# Mutating a minibinder against PA0474

The target is the putative esterase PA0474 from Pseudomonas aeruginosa.

Target sequence: MMNVPEGFQPLFRSSPLLDLLGPFFCRQDAQRQLVVALRIDEKHCNHGGTAHGGLLSTLADVGLGYAMAFSREPPQPMVTVGLRLDFCGVARVGDWLEVHTRVDKLGQRMAFASARLHSGERLVASASGVFHLP

Starting binder sequence: SYFDDFSKLTPEELDNLLAAALDFAESLAEKGDLSKLDEEDQDDLRDFLHHAGVYYRDRGLLGSPTGKRLVNALRKLFPDNPNVKKLAADAVGQ

Here is the predicted structure of the unmutated complex.
Amino acid sequence: MMNVPEGFQPLFRSSPLLDLLGPFFCRQDAQRQLVVALRIDEKHCNHGGTAHGGLLSTLADVGLGYAMAFSREPPQPMVTVGLRLDFCGVARVGDWLEVHTRVDKLGQRMAFASARLHSGERLVASASGVFHLP
Amino acid sequence: SYFDDFSKLTPEELDNLLAAALDFAESLAEKGDLSKLDEEDQDDLRDFLHHAGVYYRDRGLLGSPTGKRLVNALRKLFPDNPNVKKLAADAVGQ
């Protein structure tokens, strides 16, 4: 049974990877930035019952990718050039993870952005990224 | 071009958001690969790192681990840039 917090709707894009790891959800925050979210399920976890760092990295990259794409009018996808995560806490089955992003600099062809992955008030990971227009 | 407002960030928050950009810049500096970036890309990278460096300078933190990384990367990549030279000089005083 899927318990989706108020304001979230299914993510409007899909891919084979997102279908495999999903369902993903999204909403806009007060700054009109897209917030991407995922309910942690057993398929996301290692044998110890916590979400894989690679899954958290994918979630961060998805959230940052949308933030970068919608930073320009018209929206333009950007390519990840570098991504760094620091894993600050654990996520377990049942946790609702949200990716909250900020655009740190939007240049002519490069951009620098960061994200925080939260379950409620608990910080699970922070991310830093470098992006380039293709 | 757009810069976010760093003035409300703690030093720890700024350290975290710079992690990928510093890794990228240090890799370029080690490999001597700056020419793989066009002039606009170089300007974007320089301007972002310098903007962050000013934040650290204004708080007396150019001597911190991240402040040293910023100054070192900027000096290696953009040694002739006047703003970079000034920031590096300011770092000696901290």

All structures and effects on binding here are computed, not measured, and reflect how a structure prediction model judges the interface.

1. What's the likely effect of mutating the binder's alanine 20 to leucine, aspartate 41 to glutamate and leucine 45 to valine? Likely a loss in predicted binding, so the starting design remains the incumbent. Leu20 reaches further, to target Gly82, Leu83 and Val130, and Glu41 keeps the salt bridge to target Arg109, but Val45 leaves target Phe112 for Met110. Lost aromatic packing or crowding by the larger residues could be responsible.

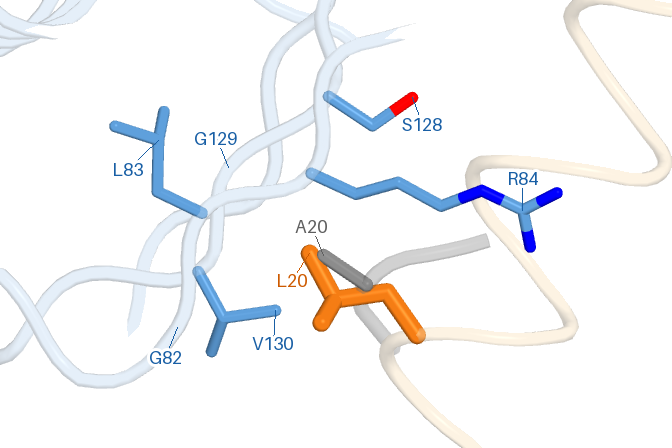
Alanine 20 (gray) to leucine (orange), with target residues including Gly82, Leu83 and Ser128 in blue. The close-ups each come from a single predicted structure, whose polar contacts are dashed; the text goes by what most predictions agree on, which may be fewer bonds.

2. Would a variant with tyrosine 2 to methionine and aspartate 23 to tryptophan outcompete the incumbent? No, it is predicted to lose. Met2 keeps the backbone hydrogen bond to target Leu106 but no longer rests against it. Trp23 only grazes target Arg84, where aspartate makes a salt bridge. Losing that charge pair is a plausible cause, though neither mutation is tested alone.

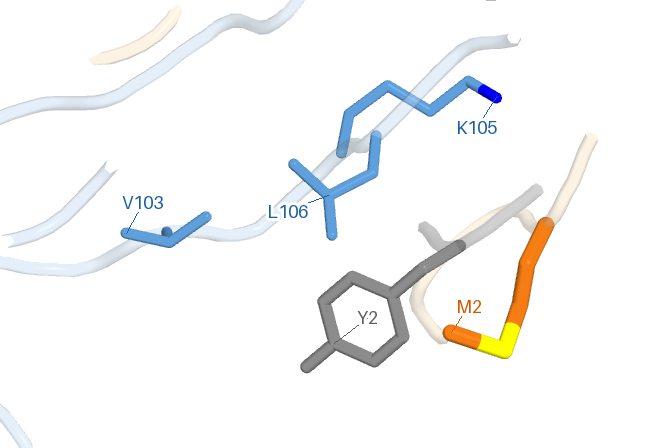
Tyrosine 2 to methionine, beside target Val103, Lys105 and Leu106.

3. Is binding stronger or weaker with tyrosine 2 to serine, aspartate 4 to serine and phenylalanine 48 to tyrosine? Neither; the prediction is about equal, and the incumbent stays. Ser4 replaces a salt bridge to target Arg102 with a hydrogen bond, while Tyr48 still lies against target Lys105 and Phe112. Both serines keep their backbone bonds, to target Leu106 and Asp104, which may explain the tolerance.

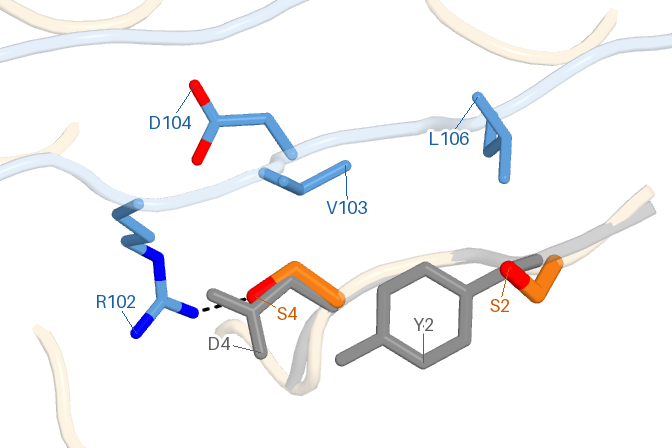
Aspartate 4 to serine and tyrosine 2 to serine, near target Arg102, Asp104 and Leu106.

4. Would you call tyrosine 2 to serine with phenylalanine 3 to tyrosine a gain or a loss? Seemingly a wash in the model, so neither is kept. Ser2 lets go of target Leu106, while Tyr3 spreads from target Lys105 across Val103 through Leu106. One ring may be covering for the loss of the other.

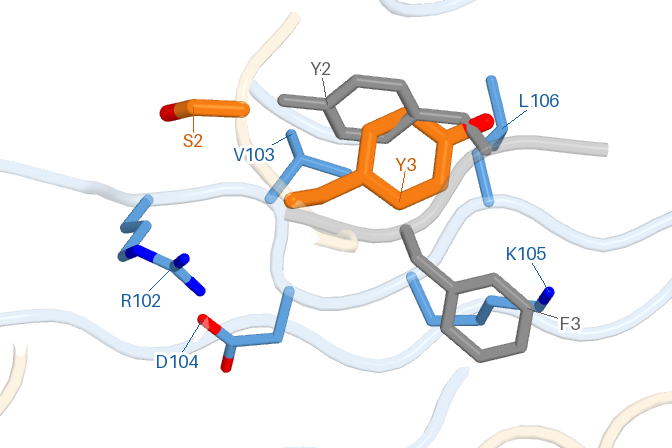
Phenylalanine 3 to tyrosine and tyrosine 2 to serine, along target Arg102 through Leu106.

5. What's the verdict on phenylalanine 3 to histidine with aspartate 41 to serine? Favourable: predicted binding improves, and this becomes the incumbent. His3 gives up packing against target Lys105 and only brushes Asp104. Ser41 loses the salt bridge to target Arg109 but retains contact with Met110 and a hydrogen bond to His132. The contacts do not readily explain the gain; perhaps a small, neutral residue at 41 is easier to bury than an acid.

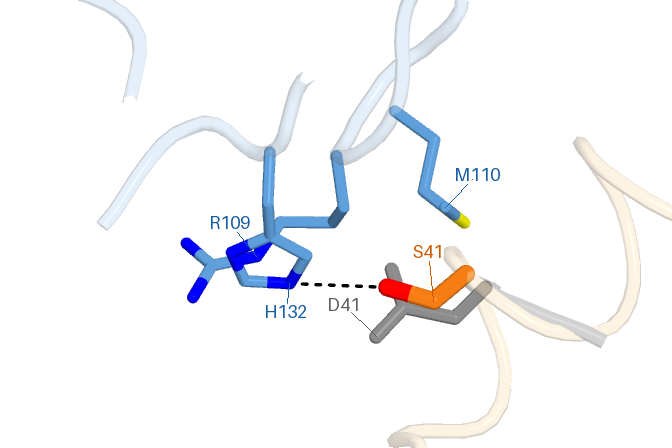
Aspartate 41 to serine, with target Arg109, Met110 and His132.

6. What's the likely effect of asparagine 72 to glycine? Likely no real change in computed binding, and the incumbent stands. This position lies in the binder's third helix, and neither residue makes lasting contact with the target.

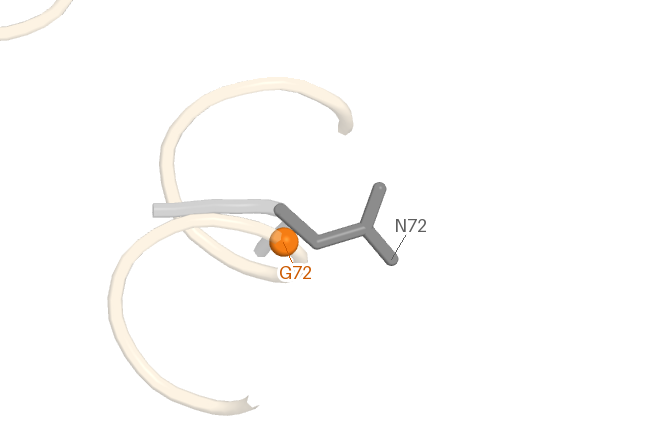
Asparagine 72 to glycine, with no target residue close enough to draw.

7. Would tyrosine 2 to serine, leucine 17 to glutamine and alanine 19 to glutamate together outcompete the incumbent? Plausibly not; the predictions look evenly matched, so the incumbent stays. In the first helix, Glu19 adds a salt bridge to target Arg84 and Gln17 adds contact with target Ser114. Ser2, however, loses most of tyrosine's packing. These effects may cancel, or each may be small.

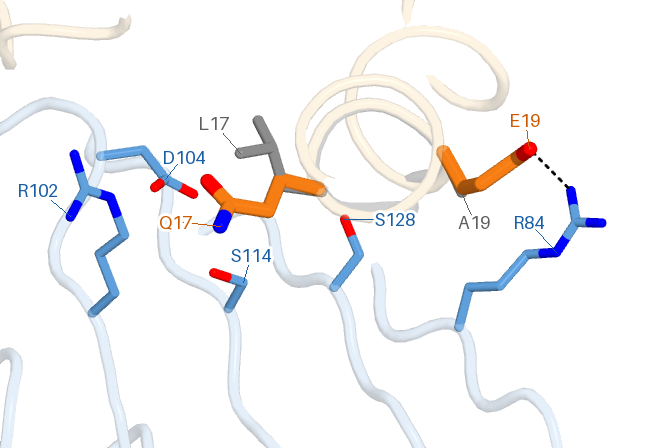
Leucine 17 to glutamine and alanine 19 to glutamate, near target Arg84, Asp104 and Ser114.

8. Pick the word for binding after aspartate 44 to lysine: stronger or weaker? Far weaker, by prediction, and the mutation is dropped. From the second helix, Asp44 hydrogen-bonds to the backbone of target Gln108, Arg109 and Met110. With lysine, the binder cannot be placed reliably at all. A carboxylate can accept bonds from a run of backbone NH groups, which lysine cannot, so an anchor is probably lost.

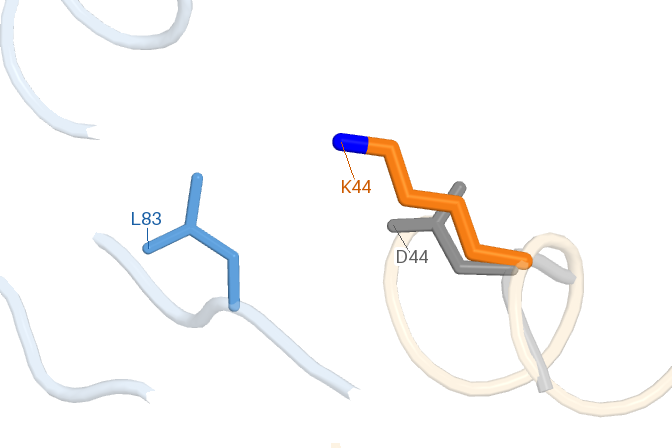
Aspartate 44 to lysine, with the old binder laid onto the new pose and target Leu83 drawn.

9. In your view, are histidine 3 to phenylalanine, aspartate 4 to serine and glutamate 40 to aspartate a gain or a loss? Seemingly a gain in modelled binding, and all three carry forward. Phe3 again leans on target Lys105. Where the incumbent's Asp4 has no stable contact, Ser4 hydrogen-bonds to target Arg102 and the backbone of Val103 and Asp104. Asp40 touches target Gln108 and Arg109, as glutamate does. Removing a negative charge near target Asp104 may help, but Ser4 also appears in the neutral round 3, so the credit belongs to the combination.

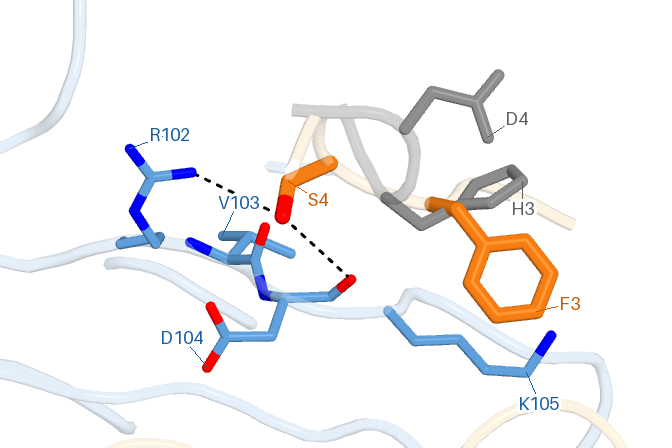
Aspartate 4 to serine and histidine 3 to phenylalanine near target Arg102 through Lys105, with the old binder laid onto the new pose.

10. What's the verdict on tyrosine 2 to aspartate, phenylalanine 6 to leucine and leucine 17 to glutamine? Mildly unfavourable, with slightly weaker predicted binding, so the incumbent holds. Asp2 trades packing against target Val103 and Leu106 for a salt bridge to Lys105. Leu6 loses a faint touch on target Asp104, Gln17 keeps leucine's contacts, and binder Ser4 loses its hydrogen bond to target Arg102. The new charge pair apparently does not cover the losses.

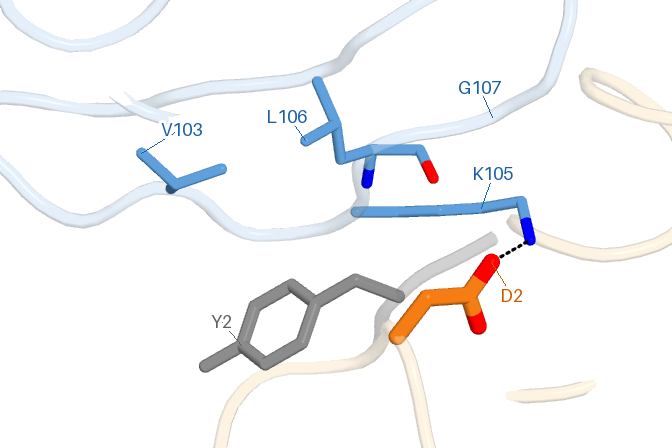
Tyrosine 2 to aspartate, beside target Val103, Lys105 and Leu106.

11. What's the likely effect of tyrosine 2 to serine, tyrosine 56 to histidine and alanine 73 to isoleucine? A loss in binding is expected, and none is kept. Ser2 holds the backbone bond to target Leu106 but sheds tyrosine's packing. Positions 56 and 73 have no regular target partner before or after. Since Ser2 is tolerated in earlier rounds, the other mutations may disturb the binder's own helices, though the contacts cannot settle this.

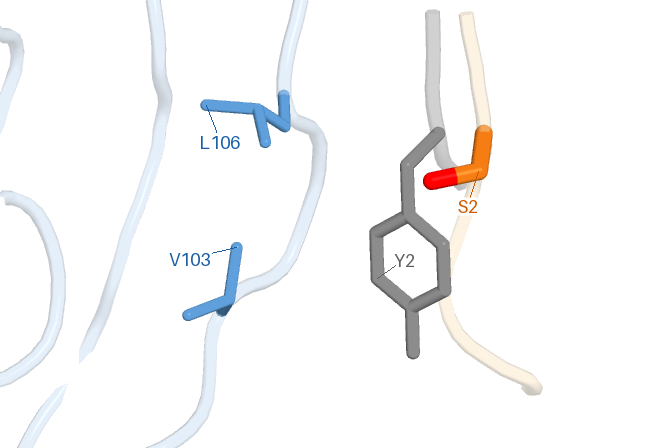
Tyrosine 2 to serine, with target Val103 and Leu106.

12. Would a variant with asparagine 16 to tyrosine and leucine 17 to phenylalanine outcompete the incumbent? No, it is predicted to lose by a wide margin. Tyr16 meets target Ser126, where asparagine only skims Ser128, and Phe17 shifts from target Asp104 to Arg102 and Ser114. Two bulky rings may be a poor match for this polar, charged patch.

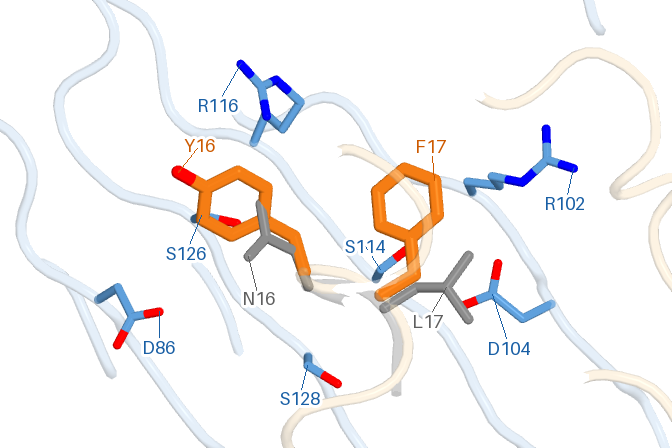
Leucine 17 to phenylalanine and asparagine 16 to tyrosine, near target Arg102, Ser114 and Ser126.

13. Is binding stronger or weaker with alanine 21 to isoleucine, aspartate 23 to lysine and aspartate 40 to histidine? Much weaker in the prediction, and the incumbent remains. The variant has no dependable placement, so only the old contacts offer clues. Isoleucine may crowd target Phe112, lysine would put a positive charge by target Arg84, and histidine removes an acid beside target Arg109. Any of these could contribute.

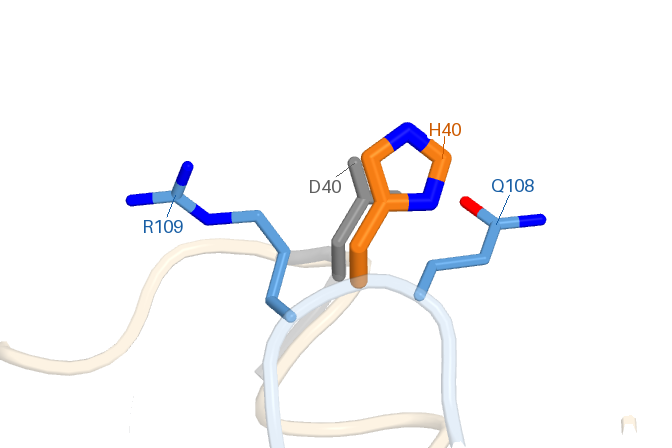
Aspartate 40 to histidine, with target Gln108 and Arg109.

14. Would you call leucine 17 to asparagine a gain or a loss? Seemingly a gain in predicted binding, making this the incumbent. Leucine sits against the charged target Asp104, whereas Asn17 hydrogen-bonds to target Ser114 and Arg116. A short amide appears to suit this polar site. Glutamine makes neither bond in rounds 7 and 10, suggesting that length matters as well as polarity.

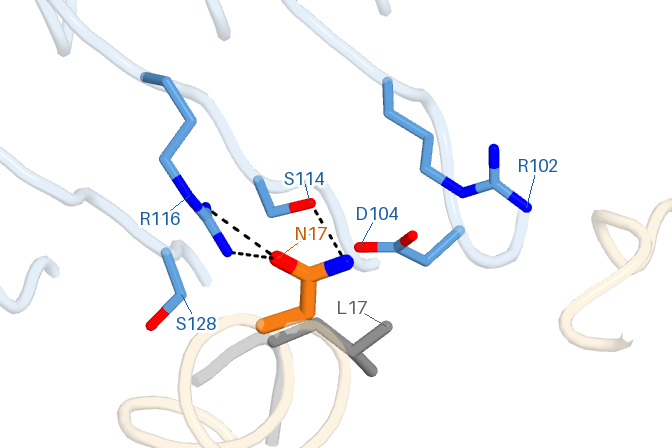
Leucine 17 to asparagine, among target Asp104, Ser114 and Arg116.

15. What's the verdict on tyrosine 2 to phenylalanine? Neutral: computed binding is essentially unchanged, and tyrosine stays. Phe2 no longer nestles against target Leu106, but keeps the backbone bond to it and contact with target Val103. The hydroxyl seems dispensable.

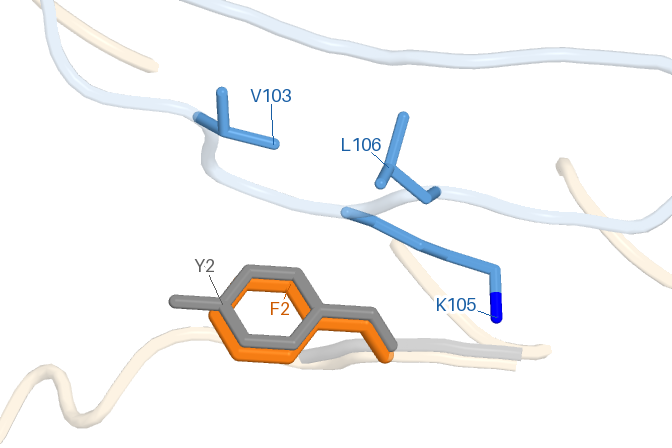
Tyrosine 2 to phenylalanine, beside target Val103, Lys105 and Leu106.

16. What's the likely effect of serine 4 to methionine with aspartate 23 to tryptophan? Likely a loss in modelled binding, so both are discarded. Met4 keeps the backbone pairing with target Asp104 but loses serine's side-chain hydrogen bonds to Arg102 and Asp104. Trp23 lies against target Arg84 without the salt bridge. As in round 2, the lost charge pair is a suspect, but tryptophan is again not tested alone.

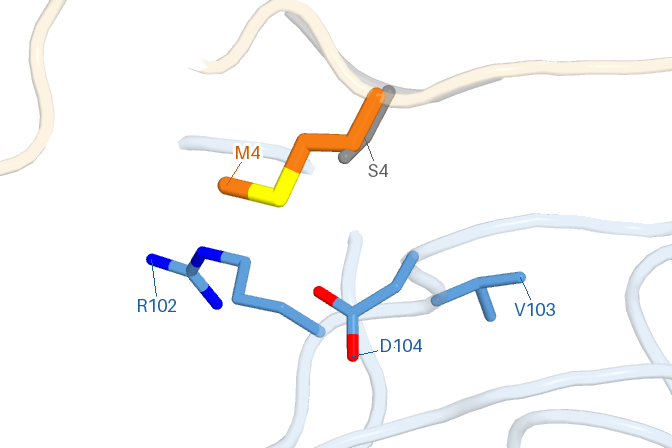
Serine 4 to methionine, with target Arg102, Val103 and Asp104.

The best design is the incumbent from round 14, predicted to bind far better than the start. Its net mutations are aspartate 4 to serine, leucine 17 to asparagine, glutamate 40 to aspartate and aspartate 41 to serine.

Final binder sequence: SYFSDFSKLTPEELDNNLAAALDFAESLAEKGDLSKLDEDSQDDLRDFLHHAGVYYRDRGLLGSPTGKRLVNALRKLFPDNPNVKKLAADAVGQ

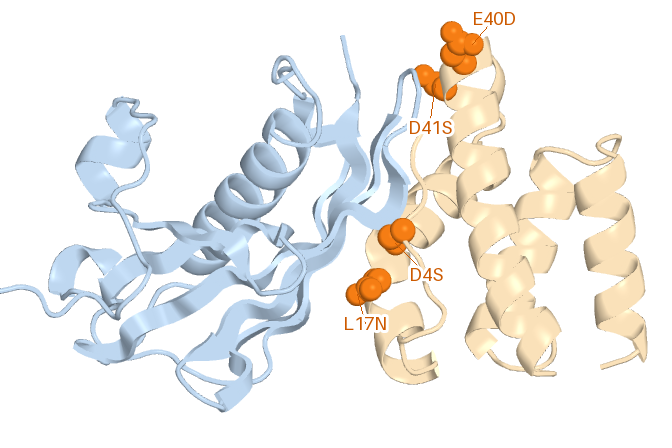
The final complex, with the target pale blue, the binder pale orange and side chains that differ from the start as orange spheres.

Against this target, the predictions favour short polar side chains that meet specific partners. The clearest cases, each tested by a single mutation, are binder Asp44 against the backbone of target Gln108 through Met110, and binder Asn17 against target Ser114 and Arg116. Combined mutations suggest serine at binder positions 4 and 41, with Asp23 facing target Arg84 and Asp40 beside target Arg109.

In the modelled interface, the binder's opening loop pairs with the backbone of target Asp104 and Leu106, and either tyrosine or phenylalanine serves at position 2. Binder Phe3 rests on target Lys105, and binder Asp38 pairs with target Arg109. Nonpolar side chains cover the hydrophobic patch: binder Ala21, Leu45 and Phe48 surround target Phe112, while binder Phe24 meets target Val81, Met110 and Val130.

The predictions argue against lysine at binder position 44. Less certainly, they disfavour tryptophan or lysine at 23, methionine at 4, paired rings at 16 and 17, extra bulk at 20 or 21, and a shorter side chain at 45. Added packing or another salt bridge does not by itself ensure better predicted binding.